Minibinder variants against a Lactococcus HAD family hydrolase

Target hydrolase sequence: MKEIKNIIFDWDNTLFPFKKYWETAHRKVFLDLIDFQDEFSIDDFMAKYREVDEQLWPLVHEGKMTIEQLREERVRQVLDYYAIHYKENFVRLFFDIFLTALLEEIEVDQNLLSKMQELSQKYNIAILSNGESGEQREKIKRFGFEKMFPVYISAETGLTKPDQAAFHNILEKEGFDPEATLMVGDLLEHDILPAQKLGLATAYIGHDDKGTADKTYESIEDFLEDFLK

Starting minibinder, 81 residues: NYEELIKKRDAYIKYIEGMSIPELEELLKETKEELRKLRNKVAEKGNSFDDDELVEKLANVIEFKFVIKEKIKEKKKEEAQ

The predicted pose of the binder on its target:
Amino acid sequence: MKEIKNIIFDWDNTLFPFKKYWETAHRKVFLDLIDFQDEFSIDDFMAKYREVDEQLWPLVHEGKMTIEQLREERVRQVLDYYAIHYKENFVRLFFDIFLTALLEEIEVDQNLLSKMQELSQKYNIAILSNGESGEQREKIKRFGFEKMFPVYISAETGLTKPDQAAFHNILEKEGFDPEATLMVGDLLEHDILPAQKLGLATAYIGHDDKGTADKTYESIEDFLEDFLK
Amino acid sequence: NYEELIKKRDAYIKYIEGMSIPELEELLKETKEELRKLRNKVAEKGNSFDDDELVEKLANVIEFKFVIKEKIKEKKKEEAQ
């Protein structure tokens, strides 16, 4: 592997622990909106919601469904399962309600920020995120990353992972040499494979790497422990 | 969509900007009570979300609660400095 000078990080579930906040915010929202009875509990409701979410994500990875469609469809399916009546206006508003709860839960991780500042003394760092502009900017702000690194968001650039154009754009604008650049992400199809095709080194954050990435870590903390040695 | 959420949030922030912490705490109490009343109306309908006006009010009150809590936190942080 060539000497790395630049690191591009994915945001959600790489630097930002979206899965953690996903769970707690949804639980809070459903408890705020639904009067749970002896017939079903919040735990059972959340288990079904998670099951639906997990069944839908492959469709997003395959390009058969957008993330926006997934966010609405998982709400429809869990409400349908429990015979809860709704109109489409509620489904559309639900994400706004959830996002408010998620943003309220966000706490700055001072240890992570300190390690990222230390890392930035050794590497040029940028962030490449798929997502809606305001949503991602607010997460970044509340998590303490505002103004720390250049951030490229698909809704702002018009360029979405896994399209190679999304990676080309950030490499060109930041002046990153592909052969000296590491992509760090949690999605093999969206982060790792496209980066490899462009000659970037790759680090996967997660448990499902089947030998695809150059390096694999279970968490961003494990990655940082290795790279700050 | 998130742009509408931001616009609503910004407008409400301007509305409460001049309030003291005690005024904000009273407004928060009133907002929590309104949320409770709206939730009770949903429960009375059998956990139904098919009334667009009720759902819109729920979403608004949840957002206002959030904005008030954030302003209190901000003002307390300023006082501690």

The target site has a hydrophobic patch (Leu33, Ile34, Ile84, Tyr86, Phe90, Leu93, Ile97), exposed loop backbone, and a charged border that includes Asp32, Asp96, Glu104 and Arg142. The binder meets it with three helices and the loop between helices 2 and 3. All structures and binding changes here are computed predictions, not measurements.

Candidate 1 is E56M. If tested, it should come out ahead of the starting design. On binder helix 3, Glu56 only grazes target Asn89 and Leu93, whereas methionine settles against Leu93. A flexible nonpolar chain probably suits that leucine better than a carboxylate does. This variant becomes the current lead.

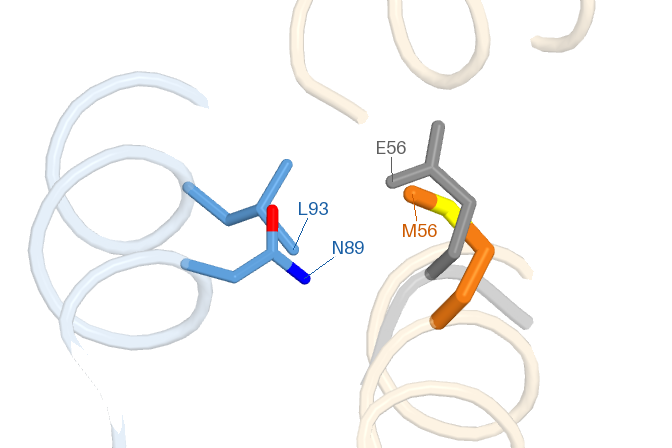
E56M beside target Asn89 and Leu93, with the old side chain gray, the new one orange and target residues blue. In every panel, a dashed line is a polar contact in that particular model; a bond that most other predictions lack is treated as absent in the text.

Candidate 2 is N1G/S48A/D52E. One would expect it to bind far more weakly than the current lead. The binder shifts: its loop residue Ala48 forms a backbone hydrogen bond with target Leu33, and Glu52 on helix 3 meets target Phe90. Terminal Gly1 makes no lasting contact. Placing a charge against the hydrophobic patch may contribute.

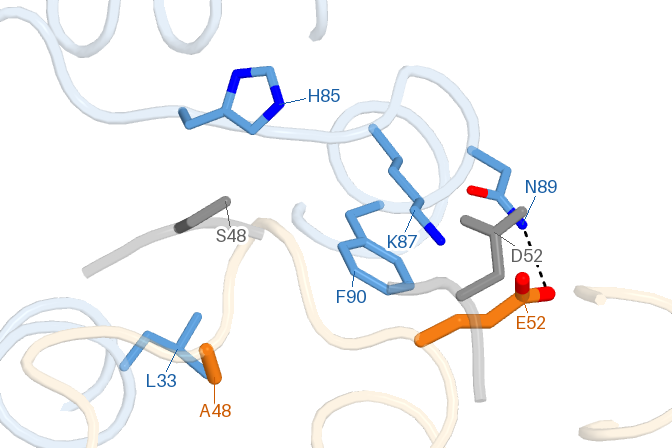
D52E and S48A with target Leu33, His85, Lys87, Asn89 and Phe90.

Candidate 3, L35Q/S48H/E63I, is predicted to bind more avidly than the current lead. Gln35 on helix 2 adds a hydrogen bond to target Asp32 that leucine cannot offer. His48 rests on target Ile84 and His85 and bonds to the latter's backbone. On helix 3, Ile63 gives up glutamate's hydrogen bonds but still lies against target Ile97 and Thr100. Each plausibly matches its surroundings better, though none is tested alone. All three carry forward.

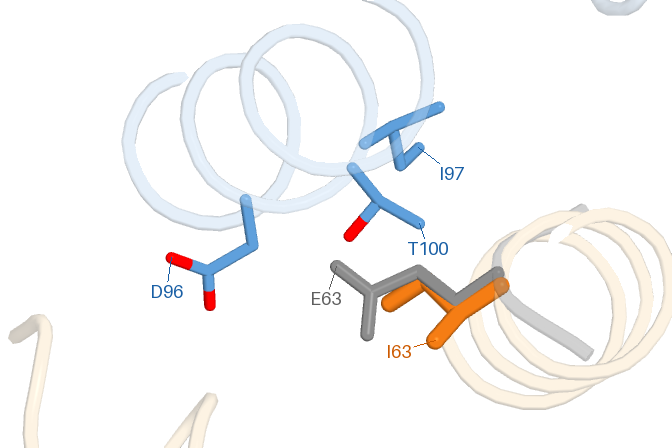
E63I with target Asp96, Ile97 and Thr100.

Candidate 4 is F49I. It should finish behind the current lead if tested. The binder loop's Phe49 sits among target Leu33, Ile34, Ile84, Tyr86 and Phe90, pairing its backbone with target His85 and Lys87. Isoleucine reaches target Leu79 but loses Leu33, Ile34 and the Lys87 bond. The ring apparently spans this pocket better than a smaller, branched chain.

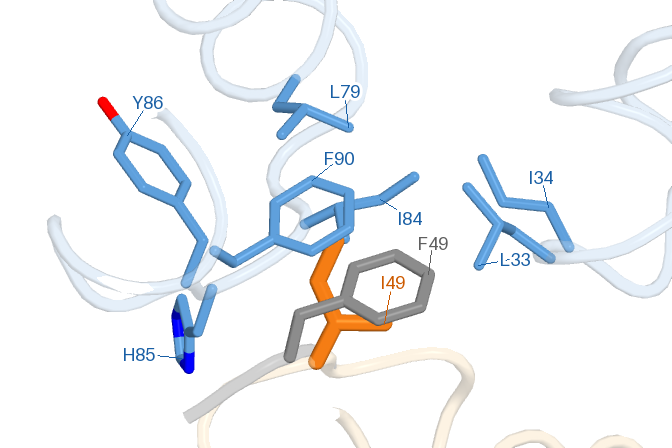
F49I among target Leu33, Ile34, Leu79, Ile84, Tyr86 and Phe90.

Candidate 5 is F49L/D52G/F66A. Weaker binding than the current lead's is expected. Leu49 loses the same contacts as isoleucine did. On helix 3, Ala66 no longer reaches target Ala101, and Gly52 makes no stable contact and may loosen the helix. Any of these could contribute.

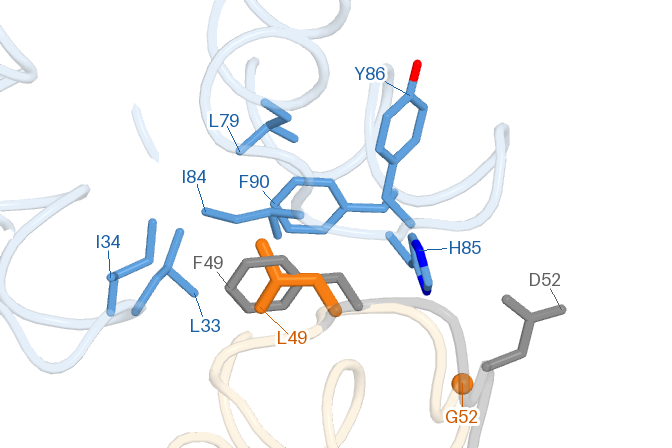
F49L and D52G with target Leu33, Ile34, Ile84, Tyr86 and Phe90.

Candidate 6, R39V/I62T/F66W, is predicted to bind much less avidly than the current lead. Arg39 on helix 2 hydrogen-bonds to the backbone of target Leu31 and Ile34, which valine's side chain cannot do. On helix 3, Thr62 loses target Leu33. Trp66 gains a bond to target Asp32 while binder Gln35 loses its own. The looser hold on this stretch may outweigh tryptophan's added contacts.

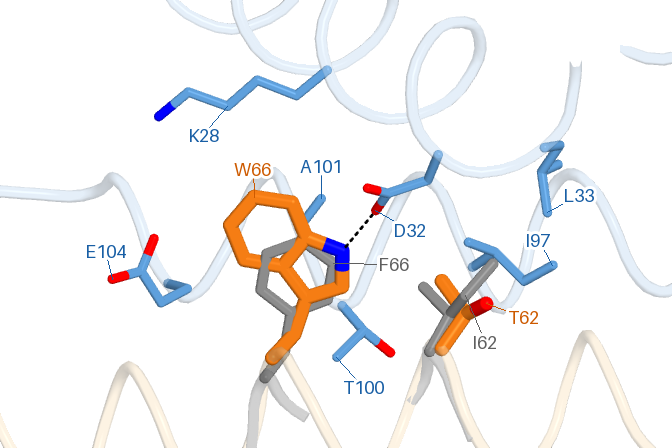
F66W and I62T with target Lys28, Asp32, Leu33, Ile97 and Glu104.

Candidate 7 is I6K/R39K/M56E. In a test, it should come out ahead of the current lead. Lys39 keeps arginine's backbone bonds and also lies against target Asp32, a sensible neighbor for a positive charge. Lys6 on helix 1 has no persistent target contact, and Glu56 surrenders methionine's packing on target Leu93. The contacts explain the gain only partly. All three edits carry forward, undoing E56M.

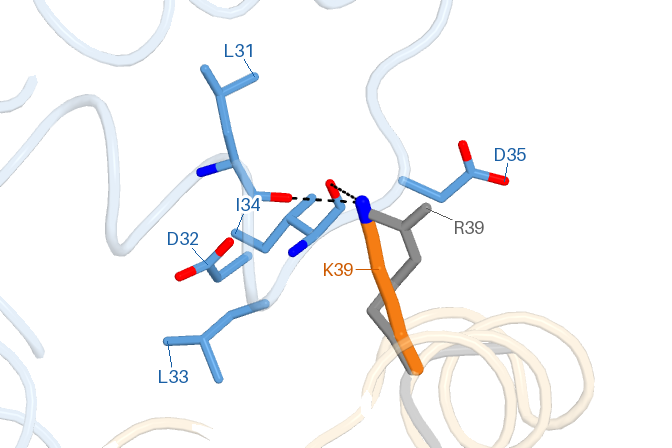
R39K beside target Leu31 through Asp35.

Candidate 8 is E4K. One would expect it to bind about as tightly as the current lead. Neither side chain at this helix 1 position engages the target, which probably makes the charge reversal harmless. The edit is not kept.

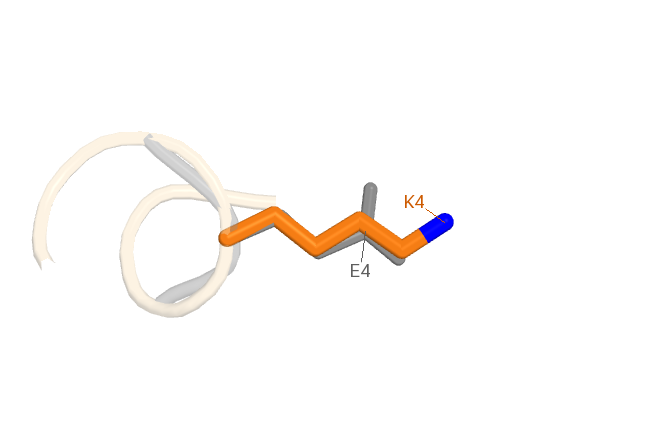
E4K, with no target residue near enough to draw.

Candidate 9, L5H/L58K/I63N, is modelled to bind far less avidly than the current lead. His5 on helix 1 trades target Leu99 for a hydrogen bond to Thr100. On helix 3, Lys58 largely withdraws from target Leu33, and Asn63 leaves target Asp96 and Ile97. Losing so much nonpolar packing at once is the likely cost.

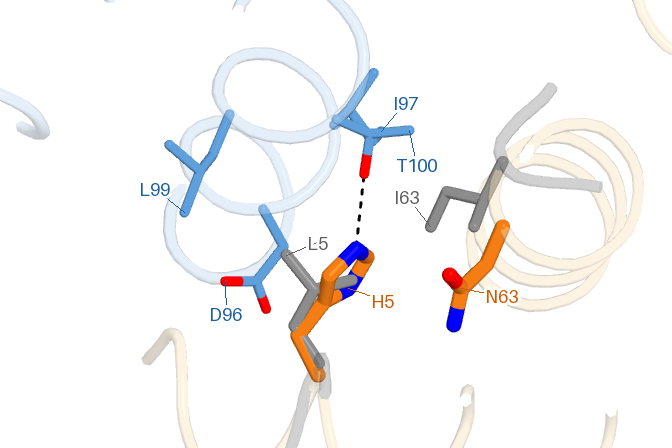
L5H and I63N with target Asp96, Ile97, Leu99 and Thr100.

Candidate 10 is Y2H/H48Y/F49L. If tested, it should trail the current lead. Tyr2 on helix 1 contacts target Leu99, Gly134 and Glu135 and bonds to Glu138; histidine touches only target Glu132. Tyr48 and Leu49 lose the bonds those positions made to the target backbone, so both the helix tip and the loop appear less well anchored.

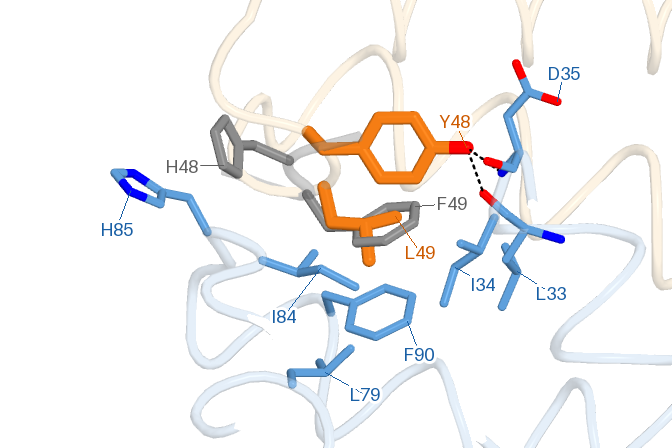
F49L and H48Y with target Leu33, Ile34, Ile84, His85 and Phe90.

Candidate 11, Y2F/Q35H/H48S, is predicted to bind about as avidly as the current lead. Phe2 retains tyrosine's packing without the bond to target Glu138, His35 bonds to the backbone of target Asp32, and Ser48 only brushes target His85. The ring at binder position 2 may matter more than its hydroxyl. The lead is unchanged.

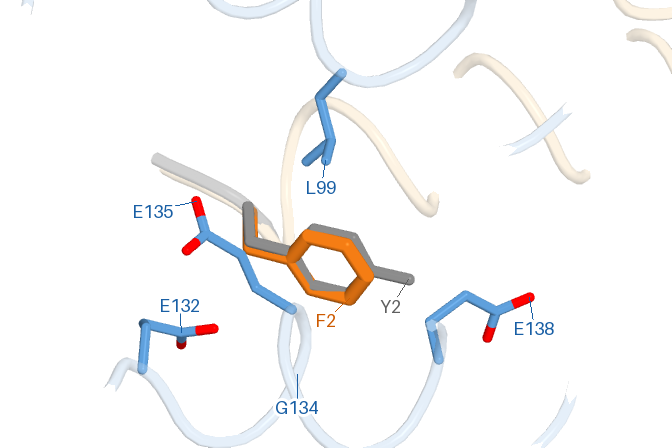
Y2F with target Leu99, Gly134, Glu135 and Glu138.

Candidate 12 is L5E/K39L/K69M. It should come out behind the current lead in a test. Glu5 loses target Leu99 and puts a negative charge beside target Asp96. Leu39 keeps only target Leu33, with no backbone bonds. These changes probably outweigh any relief from Met69, on helix 3, removing a positive charge near target Lys28.

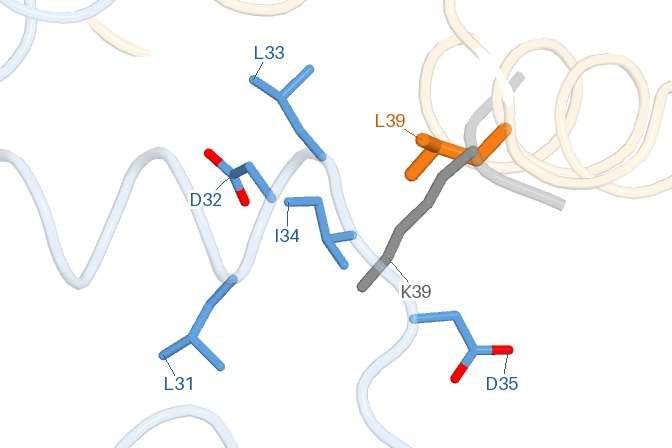
K39L beside target Leu31 through Asp35.

Candidate 13 is L5F/K39S/E70K. One would expect it to bind more weakly than the current lead. Phe5 extends its packing to target Thr100 and Leu103, but Ser39 seems too short to reach the target backbone. On helix 3, Lys70 replaces a salt bridge to target Arg142 with a likely repulsion. Any benefit from phenylalanine is hidden in this combination.

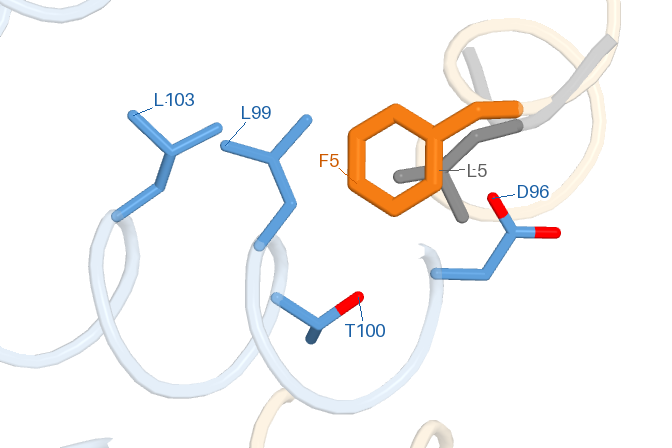
L5F with target Asp96, Leu99, Thr100 and Leu103.

Candidate 14, R9I, is computed to bind roughly as avidly as the current lead. It removes a helix 1 positive charge near target Arg142, but isoleucine only skims target Thr100. That charge pairing seems to cost little, and the edit is not kept.

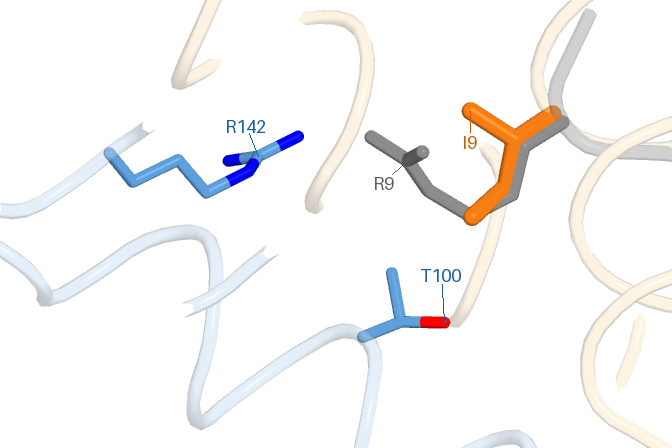
R9I with target Thr100 and Arg142.

Candidate 15 is L5Q/K39V/F49Q. If tested, it should fall far behind the current lead. Gln49 leaves the hydrophobic pocket, Val39 makes no backbone bonds, and Gln5 loses target Leu99. The binder repositions, its Asp51 forming a salt bridge with target Lys87, which is apparently a poor substitute for those anchors.

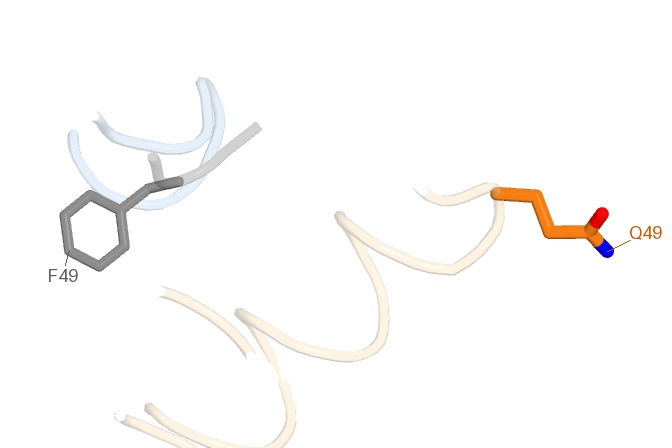
F49Q, with the old binder overlaid on the new pose and no target residue near enough to draw.

Candidate 16 is Y2A/L5I/K39N. It is expected to bind less tightly than the current lead. Ala2 exchanges the ring's contacts for target Glu132, and Ile5 loses target Leu99. Asn39 bonds to the target backbone at Asp32 instead of Leu31 and Ile34, without lysine's packing. Reduced coverage by both helices is a plausible cause.

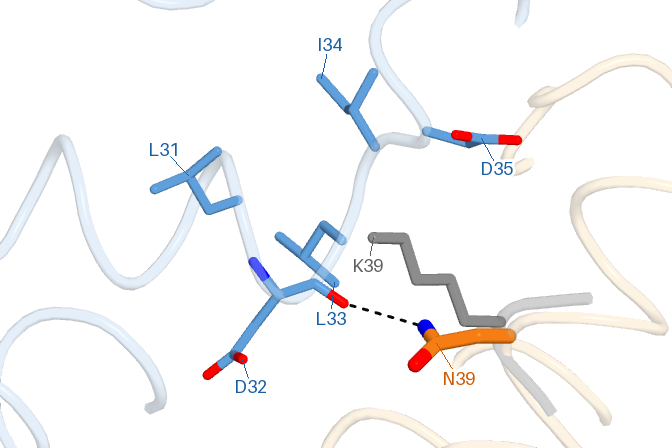
K39N beside target Leu31 through Asp35.

The best design overall is candidate 7, which differs from the start by I6K/L35Q/R39K/S48H/E63I. It is predicted to bind far better than the start, with a confidently modelled interface.

Final sequence: NYEELKKKRDAYIKYIEGMSIPELEELLKETKEEQRKLKNKVAEKGNHFDDDELVEKLANVIIFKFVIKEKIKEKKKEEAQ

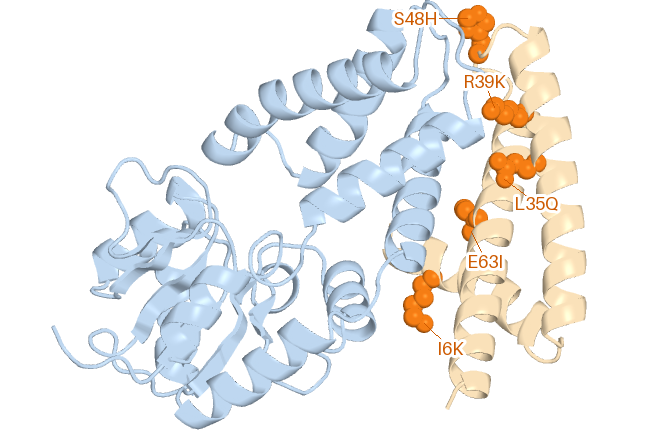
The final complex, with the target pale blue, the binder pale orange and side chains that differ from the start as orange spheres.

For this target, the predictions favor phenylalanine at binder position 49, filling the hydrophobic pocket while its backbone pairs with target His85 and Lys87. They also favor a long, positive hydrogen-bond donor at 39, lysine or arginine, reaching the backbone of target Leu31 and Ile34, although that evidence comes from combined edits.

With the same caveat, the favored binder has an aromatic ring such as tyrosine or phenylalanine at 2, a donor at 35 for target Asp32, nonpolar side chains at 5, 58, 62, 63 and 66, and glutamate at 70 facing target Arg142. Methionine at 56 helps in isolation, though the final design lacks it, and positions 4 and 9 tolerate the edits tried. The predictions argue against shrinking binder residues 39 or 49, turning the hydrophobic face polar, and introducing like charges at 5 or 70 beside target Asp96 or Arg142.